Mutating a minibinder against a PhiE125 gp8 family phage protein

The target is a PhiE125 gp8 family phage protein from Hyphomicrobiales, or possibly one domain of it: MTSILVAGPAVEPLSLTDVKTYLRLDNADDDALLGTLIAAARGHIESVTRKALISQQWKWVSDLWPEKGIGLPIGPFQELIKISLFAPDGSETTWPLAEVVQDKQSGKCTIHLAATNSTLPRLRDHDAVEITYQTGFGDAASDVPEDLRLAMLRLIGHWYEHREAVMLAGSGAIIPTQFDQLIGRYCEVRL

The starting minibinder has 64 residues: SRYYEAEEVYTIQAKTNLARIFLYFGKKELAKEIIKEAYDIIKKYPNTELNEEVKKAYKEIMSQ

Co-folded model of the target and the binder:
Amino acid sequence: MTSILVAGPAVEPLSLTDVKTYLRLDNADDDALLGTLIAAARGHIESVTRKALISQQWKWVSDLWPEKGIGLPIGPFQELIKISLFAPDGSETTWPLAEVVQDKQSGKCTIHLAATNSTLPRLRDHDAVEITYQTGFGDAASDVPEDLRLAMLRLIGHWYEHREAVMLAGSGAIIPTQFDQLIGRYCEVRL
Amino acid sequence: SRYYEAEEVYTIQAKTNLARIFLYFGKKELAKEIIKEAYDIIKKYPNTELNEEVKKAYKEIMSQ
């Protein structure tokens, strides 16, 4: 199974003003750096939580349609966009969204075939099923939970204020102490 | 599975951004360590647009 980012977030969960206020900065000297730090903090939290902070589109790719259904991996689920099936000759068929059942639970979505007798066409051996979906907490920074926005600020502050000290500790020290407590309720146990 | 896990895409992007940031800070060895982690992930998978961005960053950072 492969996840492909189709359309990234249109905005960041934090503005430069948010970050500069947190860091008590009153100039523009580091604005470009802060913009990059915002993106890095978002990506780290999205990686650890498997949650899109701002609305974005992902493509899920698999060899087959599993009997247990398709659990879309990036939450919180918003909307199913498209289902594509590929034949052995590579031709694409768009599967009707009305022909699936969306089982929504705790911000996750599992996709099942709607009818007990639905027959999929013959599929190619690899990458035969593609599902495009929209996911995220919402379109605006204000839709992102405040504790996740705080977690971003904590990462940015750690990287910005401790940039000299991080060298001695290597990559393992780039995450602040007790950071997992800030985001733990958004993290799922991986089976 | 021989495919990316969902979180691996975000991990690759985050590590690439962090590696470029620490290179900007002058932390060459830390930047090399971080980008190598992202590069090791992409080596397991077919060439994609994401893989090309990581390969580009890897080449730039490792040449420092």

The binder's first helix lies along the target, from Trp58, Ile74 and Arg50, past Gly43 and Ala40, to a largely hydrophobic patch around Leu33, Leu37 and Trp159. All structures and binding effects here are computed, and would need experiments to confirm them. Each variant is made from the working design, the best so far, and compared with it. Mutations are always in the binder.

Would the Glu5Thr variant be predicted to bind better or worse than the starting design? Worse. Glu5 sits in a loop and only grazes target Met1, yet with threonine the binder cannot be placed reliably. So marginal a contact does not explain the loss. Glu5 stays.

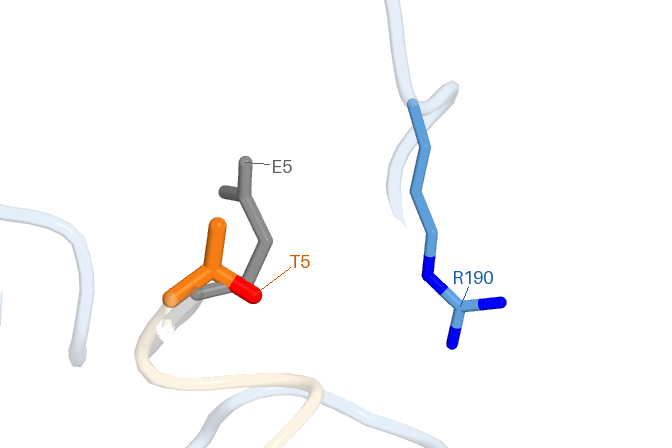
Glu5Thr near target Arg190, with the old side chain in gray, the new one in orange and the target in blue. Dashes in these pictures mark polar contacts in a single prediction; a bond that most other predictions lack is treated as absent in the text.

Should Val9His be considered a gain-of-binding variant? Yes, it is predicted to gain binding. In the first helix, Val9 rests against target Trp58. Histidine keeps that contact and also reaches target Leu5, suggesting that its longer, flat side chain covers this surface better. His9 joins the working design.

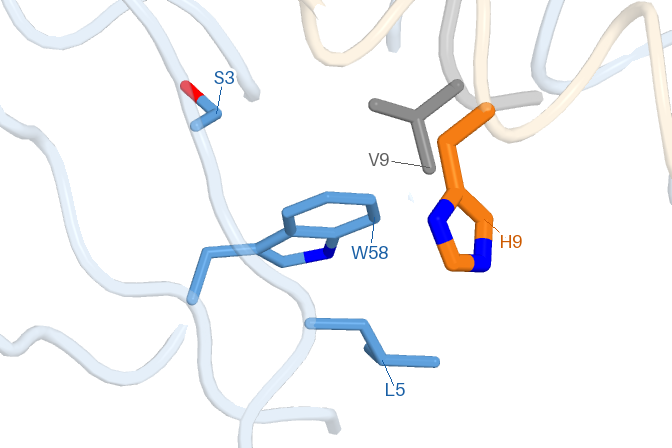
Val9His with target Ser3, Leu5 and Trp58.

Suppose someone swaps in Tyr10Leu. Would that be an upgrade? No, a large predicted downgrade. Tyr10, in the first helix, lies against target Glu46, Ser47 and Trp58 and hydrogen-bonds to Gln56 and Trp58. Leucine has neither the ring nor the hydroxyl, which may be why no dependable complex emerges. Tyr10 stays.

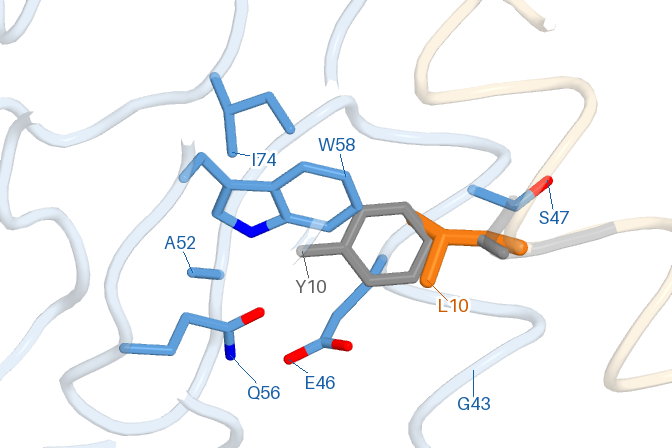
Tyr10Leu among target residues including Glu46, Ser47, Gln56 and Trp58.

In which direction do Ala14Gly and Phe25Leu together shift predicted affinity? Sharply downward. In the first helix, Ala14 sits against target Gly43, and Phe25 against target Leu33 and Arg163. The variant has no clear binding position. Glycine may loosen the helix and leucine may cover too little surface, but their effects cannot be separated. Neither is kept.

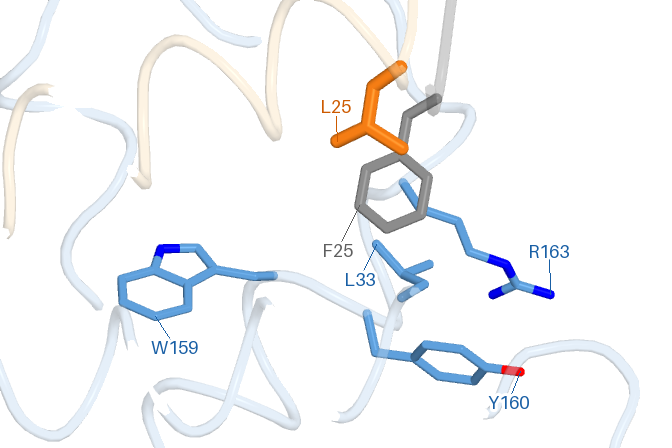
Phe25Leu with target Leu33, Trp159, Tyr160 and Arg163.

Would a variant with Ile21Leu and Phe25Gln bind better or worse than the working design? Far worse, by prediction. Ile21 fits against target Leu33, Thr36 and Leu37, a helical turn from binder Phe25. With one side chain reshaped and the other made polar, the binder's placement becomes uncertain. Disrupted hydrophobic packing is a plausible cause, though either mutation could be responsible. Both are dropped.

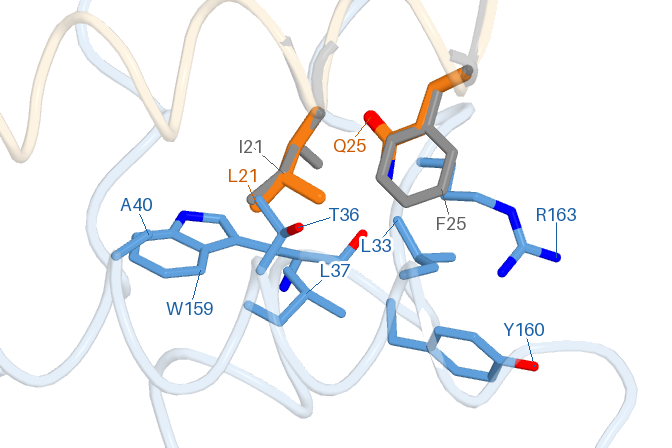
Ile21Leu and Phe25Gln laid onto the earlier pose, with target residues including Leu33, Thr36, Leu37 and Arg163.

Does His9Phe count as a gain-of-binding variant? No, it is predicted to lose binding. Phenylalanine touches target Leu5 and Trp58 just as histidine does, and binder Lys27 even gains a hydrogen bond to the backbone of target Ala165. The contacts leave the loss unexplained, though histidine's smaller, more polar ring may suit the site better. His9 stays.

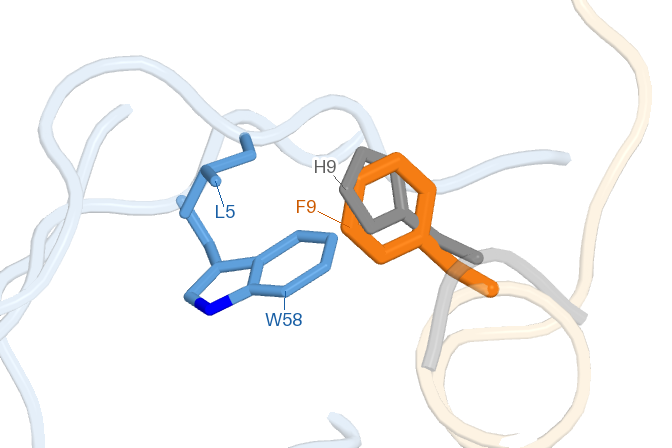
His9Phe with target Leu5 and Trp58.

Suppose Tyr24Trp is swapped in. Is that an upgrade? No, a predicted downgrade. Late in the first helix, either ring leans on target Leu33, so the added bulk finds no new partner. Meanwhile binder Asn17 loses contact with target Thr36, perhaps because the helix sits a little differently. Tyr24 stays.

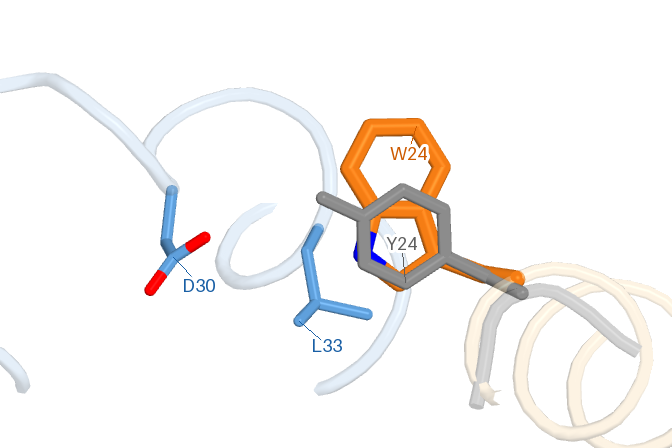
Tyr24Trp with target Asp30 and Leu33.

Which way does Glu7Gly shift affinity? Downward; affinity is expected to drop. Glu7, early in the first helix, forms a salt bridge with target Arg50, which glycine hardly reaches. Binder His9, Thr11 and Asn17 also lose their respective contacts with target Leu5, Ser47 and Thr36, although binder Lys27 gains a hydrogen bond to the target's Ala165 backbone. Lost charge and a floppier helix could both contribute. Glu7 stays.

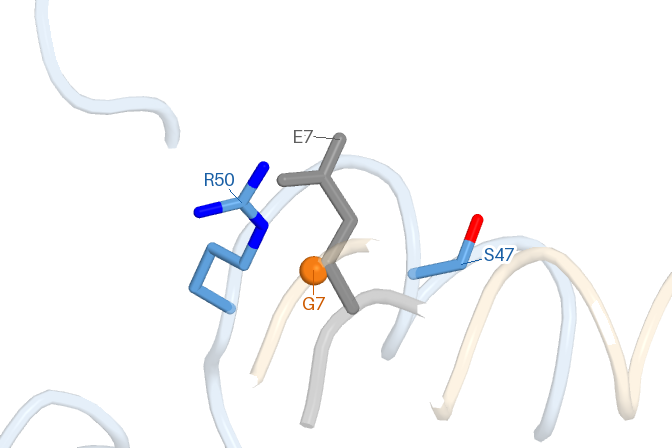
Glu7Gly with target Ser47 and Arg50.

Would a variant with Tyr10His and Phe25Glu bind better or worse? It is predicted to be much worse, and has no convincing bound arrangement. Histidine probably cannot reproduce tyrosine's hydrogen bonds to target Gln56 and Trp58. Glutamate might pair with target Arg163, but would also put a charge beside the target's hydrophobic Leu33. Neither mutation is tested alone, and neither is kept.

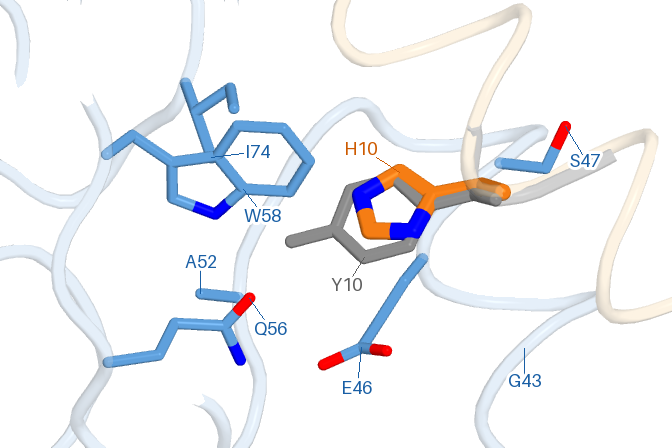
Tyr10His laid onto the earlier pose, with target residues including Glu46, Ser47, Gln56 and Trp58.

Should Phe25Trp be considered a gain-of-binding variant? Yes, and the predicted gain is large. Tryptophan keeps phenylalanine's contacts with target Leu33 and Arg163 and adds Leu37, Trp159 and Tyr160. Its double ring appears to fill a hollow that phenylalanine only partly occupies. Elsewhere, binder Lys27 gains a hydrogen bond to the target's Ala165 backbone, while binder Leu18 leaves target Ala40. Trp25 is carried forward.

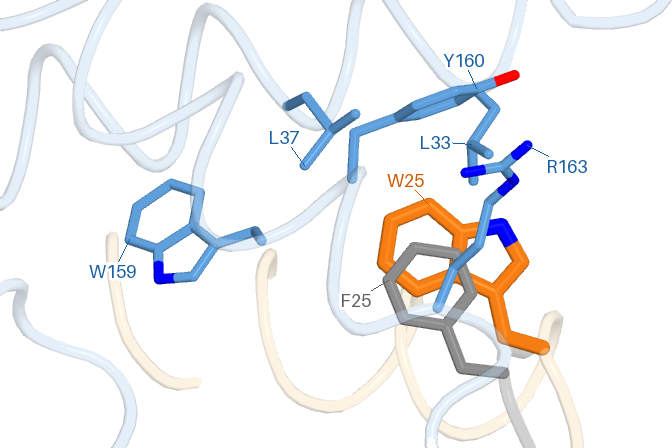
Phe25Trp with target Leu33, Leu37, Trp159, Tyr160 and Arg163.

Suppose someone introduces Ala6Leu. Would that be an upgrade? No, a steep predicted downgrade. Ala6, at the start of the first helix, nestles against target Trp58 and Ile74. Leucine meets target Arg50, Pro73 and Ile74 but loses Trp58, and binder Lys27 loses its bond to target Ala165. The larger side chain may keep the helix from settling closely. Ala6 stays.

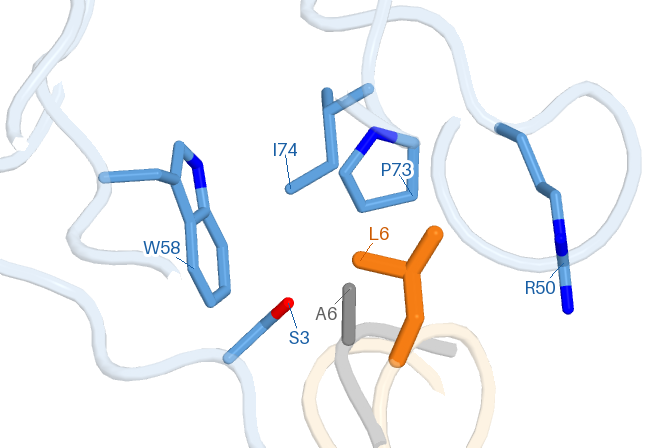
Ala6Leu with target Ser3, Arg50, Trp58, Pro73 and Ile74.

In which direction does Ile34Leu move affinity? Neither; predicted affinity is about unchanged. In the second helix, Ile34 touches target Ile174, whereas leucine touches target Ser171. Binder Leu18 and Phe22 pick up contacts with target Ala40 and His162, respectively, without a net benefit. A similarly sized hydrophobic residue seems tolerated, and the working design keeps Ile34.

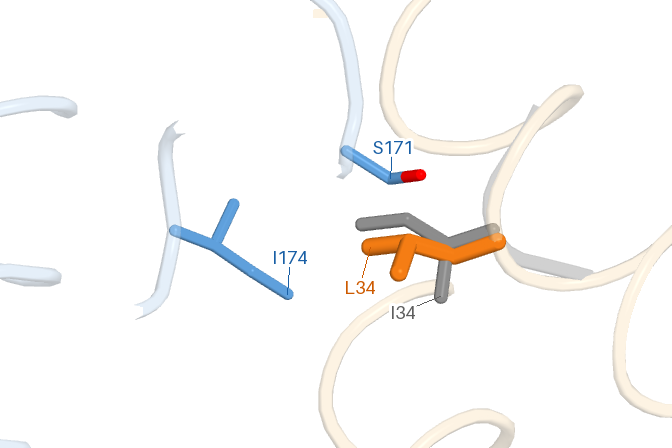
Ile34Leu with target Ser171 and Ile174.

Would the Ile34Trp variant bind better or worse than the working design? Far worse, as modelled. Tryptophan touches target Ser171 as well as Ile174, but binder Leu30 loses target Ile174 and binder Lys27 loses its bond to target Ala165. Binder Trp25 trades target Leu37 for Met167, and binder Leu18 regains target Ala40. Since leucine is tolerated, the likely trouble is bulk that disturbs neighboring contacts. Ile34 stays.

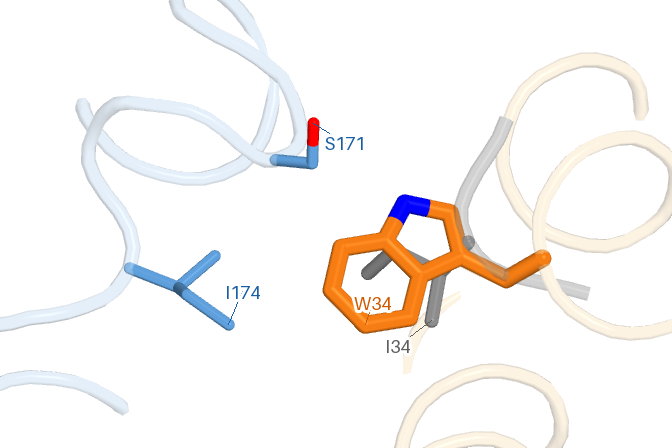
Ile34Trp with target Ser171 and Ile174.

Is Tyr3Gln a gain-of-binding variant? No, its predicted effect is neutral. Tyr3, in the opening loop, lies on target Thr2 and Ile4, while glutamine only brushes Thr2. This packing at the edge of the interface apparently contributes little. Tyr3 remains.

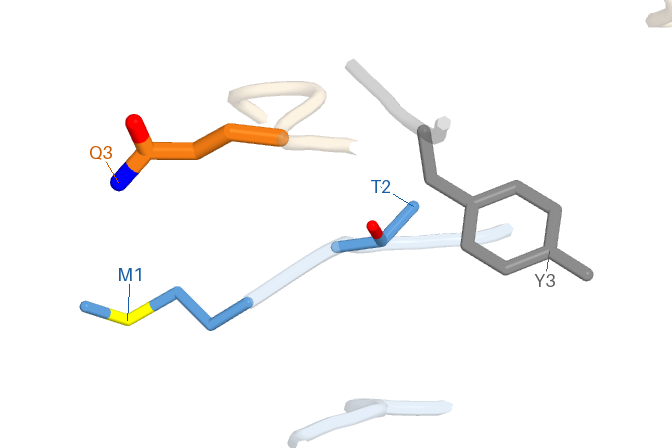
Tyr3Gln with target Met1 and Thr2, the old binder laid onto the new pose.

Suppose Tyr10Thr is swapped in. Would binding be upgraded? No, the prediction is a severe downgrade, with no trustworthy placement of the binder. Threonine has a hydroxyl, but is probably too short to reach tyrosine's hydrogen-bond partners, target Gln56 and Trp58, or to cover target Glu46 and Ser47. Together with Tyr10Leu, this suggests that neither a hydroxyl nor hydrophobicity is enough by itself. Tyr10 stays.

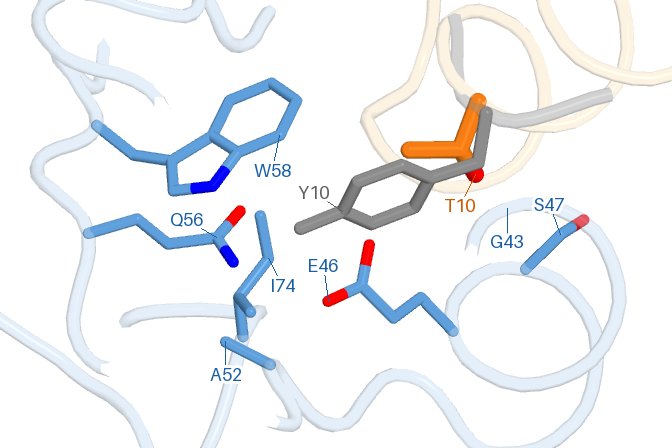
Tyr10Thr among target residues including Glu46, Ser47, Gln56 and Trp58.

Which way do Glu7Ala and Lys27Pro together shift affinity? Downward; computed affinity drops. Alanine keeps Glu7's backbone hydrogen bond to target Ser47 but gives up salt bridges to target Arg50 and Arg190. In the loop after the first helix, Lys27 lies along target Arg163 and Glu164 and bonds to the Ala165 backbone, whereas proline touches only target Met167. Lost polar contacts at either position could explain the drop. Neither mutation is kept.

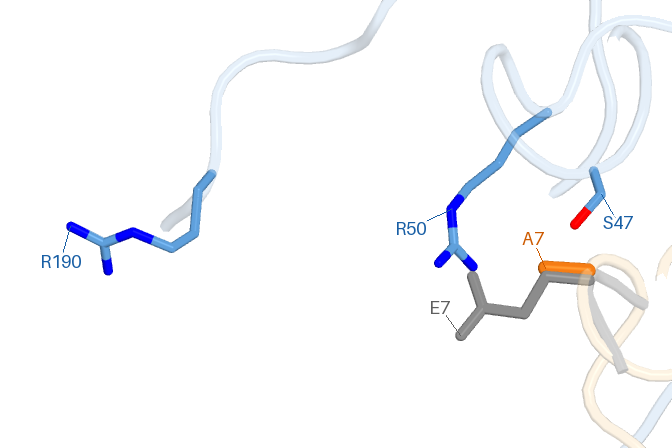
Glu7Ala with target Ser47, Arg50 and Arg190.

Would a variant with Leu18Phe and Asn47Glu bind better or worse than the working design? Better, by prediction. In the first helix, Leu18 touches target Trp159 and Ile174, while phenylalanine spreads across target Ala40, Trp159, Val166, Ser171 and Gly172. The binder shifts, bringing its Phe22 against target Val166 and Met167 and its Tyr10 against target Arg50. In exchange, its Ala6 leaves target Ile74 and its Glu7 loses bonds to target Ser47 and Arg50. Binder position 47, in a loop, makes no lasting target contact before or after, so the new ring is the likelier cause, though no variant isolates it. Both mutations are kept.

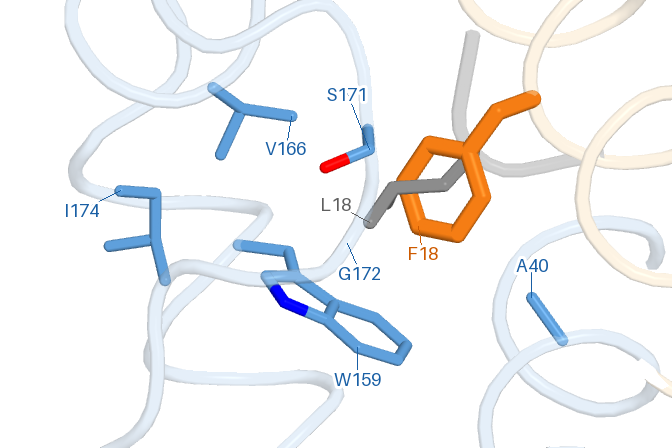
Leu18Phe with target Ala40, Trp159, Val166, Ser171, Gly172 and Ile174.

The best design overall carries Val9His, Leu18Phe, Phe25Trp and Asn47Glu, and is predicted to bind far better than the start: SRYYEAEEHYTIQAKTNFARIFLYWGKKELAKEIIKEAYDIIKKYPETELNEEVKKAYKEIMSQ

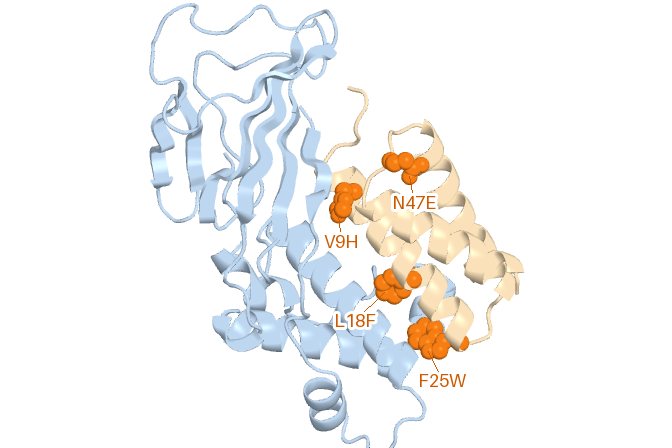
The final complex, with the target in pale blue, the binder in pale orange and the side chains that differ from the start as orange spheres.

Against this target, the predictions favor a binder helix with well-fitted rings along one face. Tyrosine at position 10 lies against target Glu46, Ser47 and Trp58, and histidine at 9 suits target Leu5 and Trp58 better than valine or phenylalanine does. Tryptophan at 25, beside target Leu33 and Arg163, gives the largest predicted gain. Binder Ile21, Phe22 and Tyr24 extend the packing, as does Phe18, whose benefit is seen only together with Glu47. Glutamate at 7 is favored over glycine near target Arg50, although the final pose does without that salt bridge.

The predictions disfavor smaller replacements for binder Tyr10, and added bulk such as leucine at 6 or tryptophan at 24 or 34. Every variant without an aromatic residue at 25 fares badly, though each carries a second mutation. Glutamine at 3 and leucine at 34 are tolerated. Larger side chains appear to help only where the target has room for them, and a new contact alone does not ensure better predicted binding.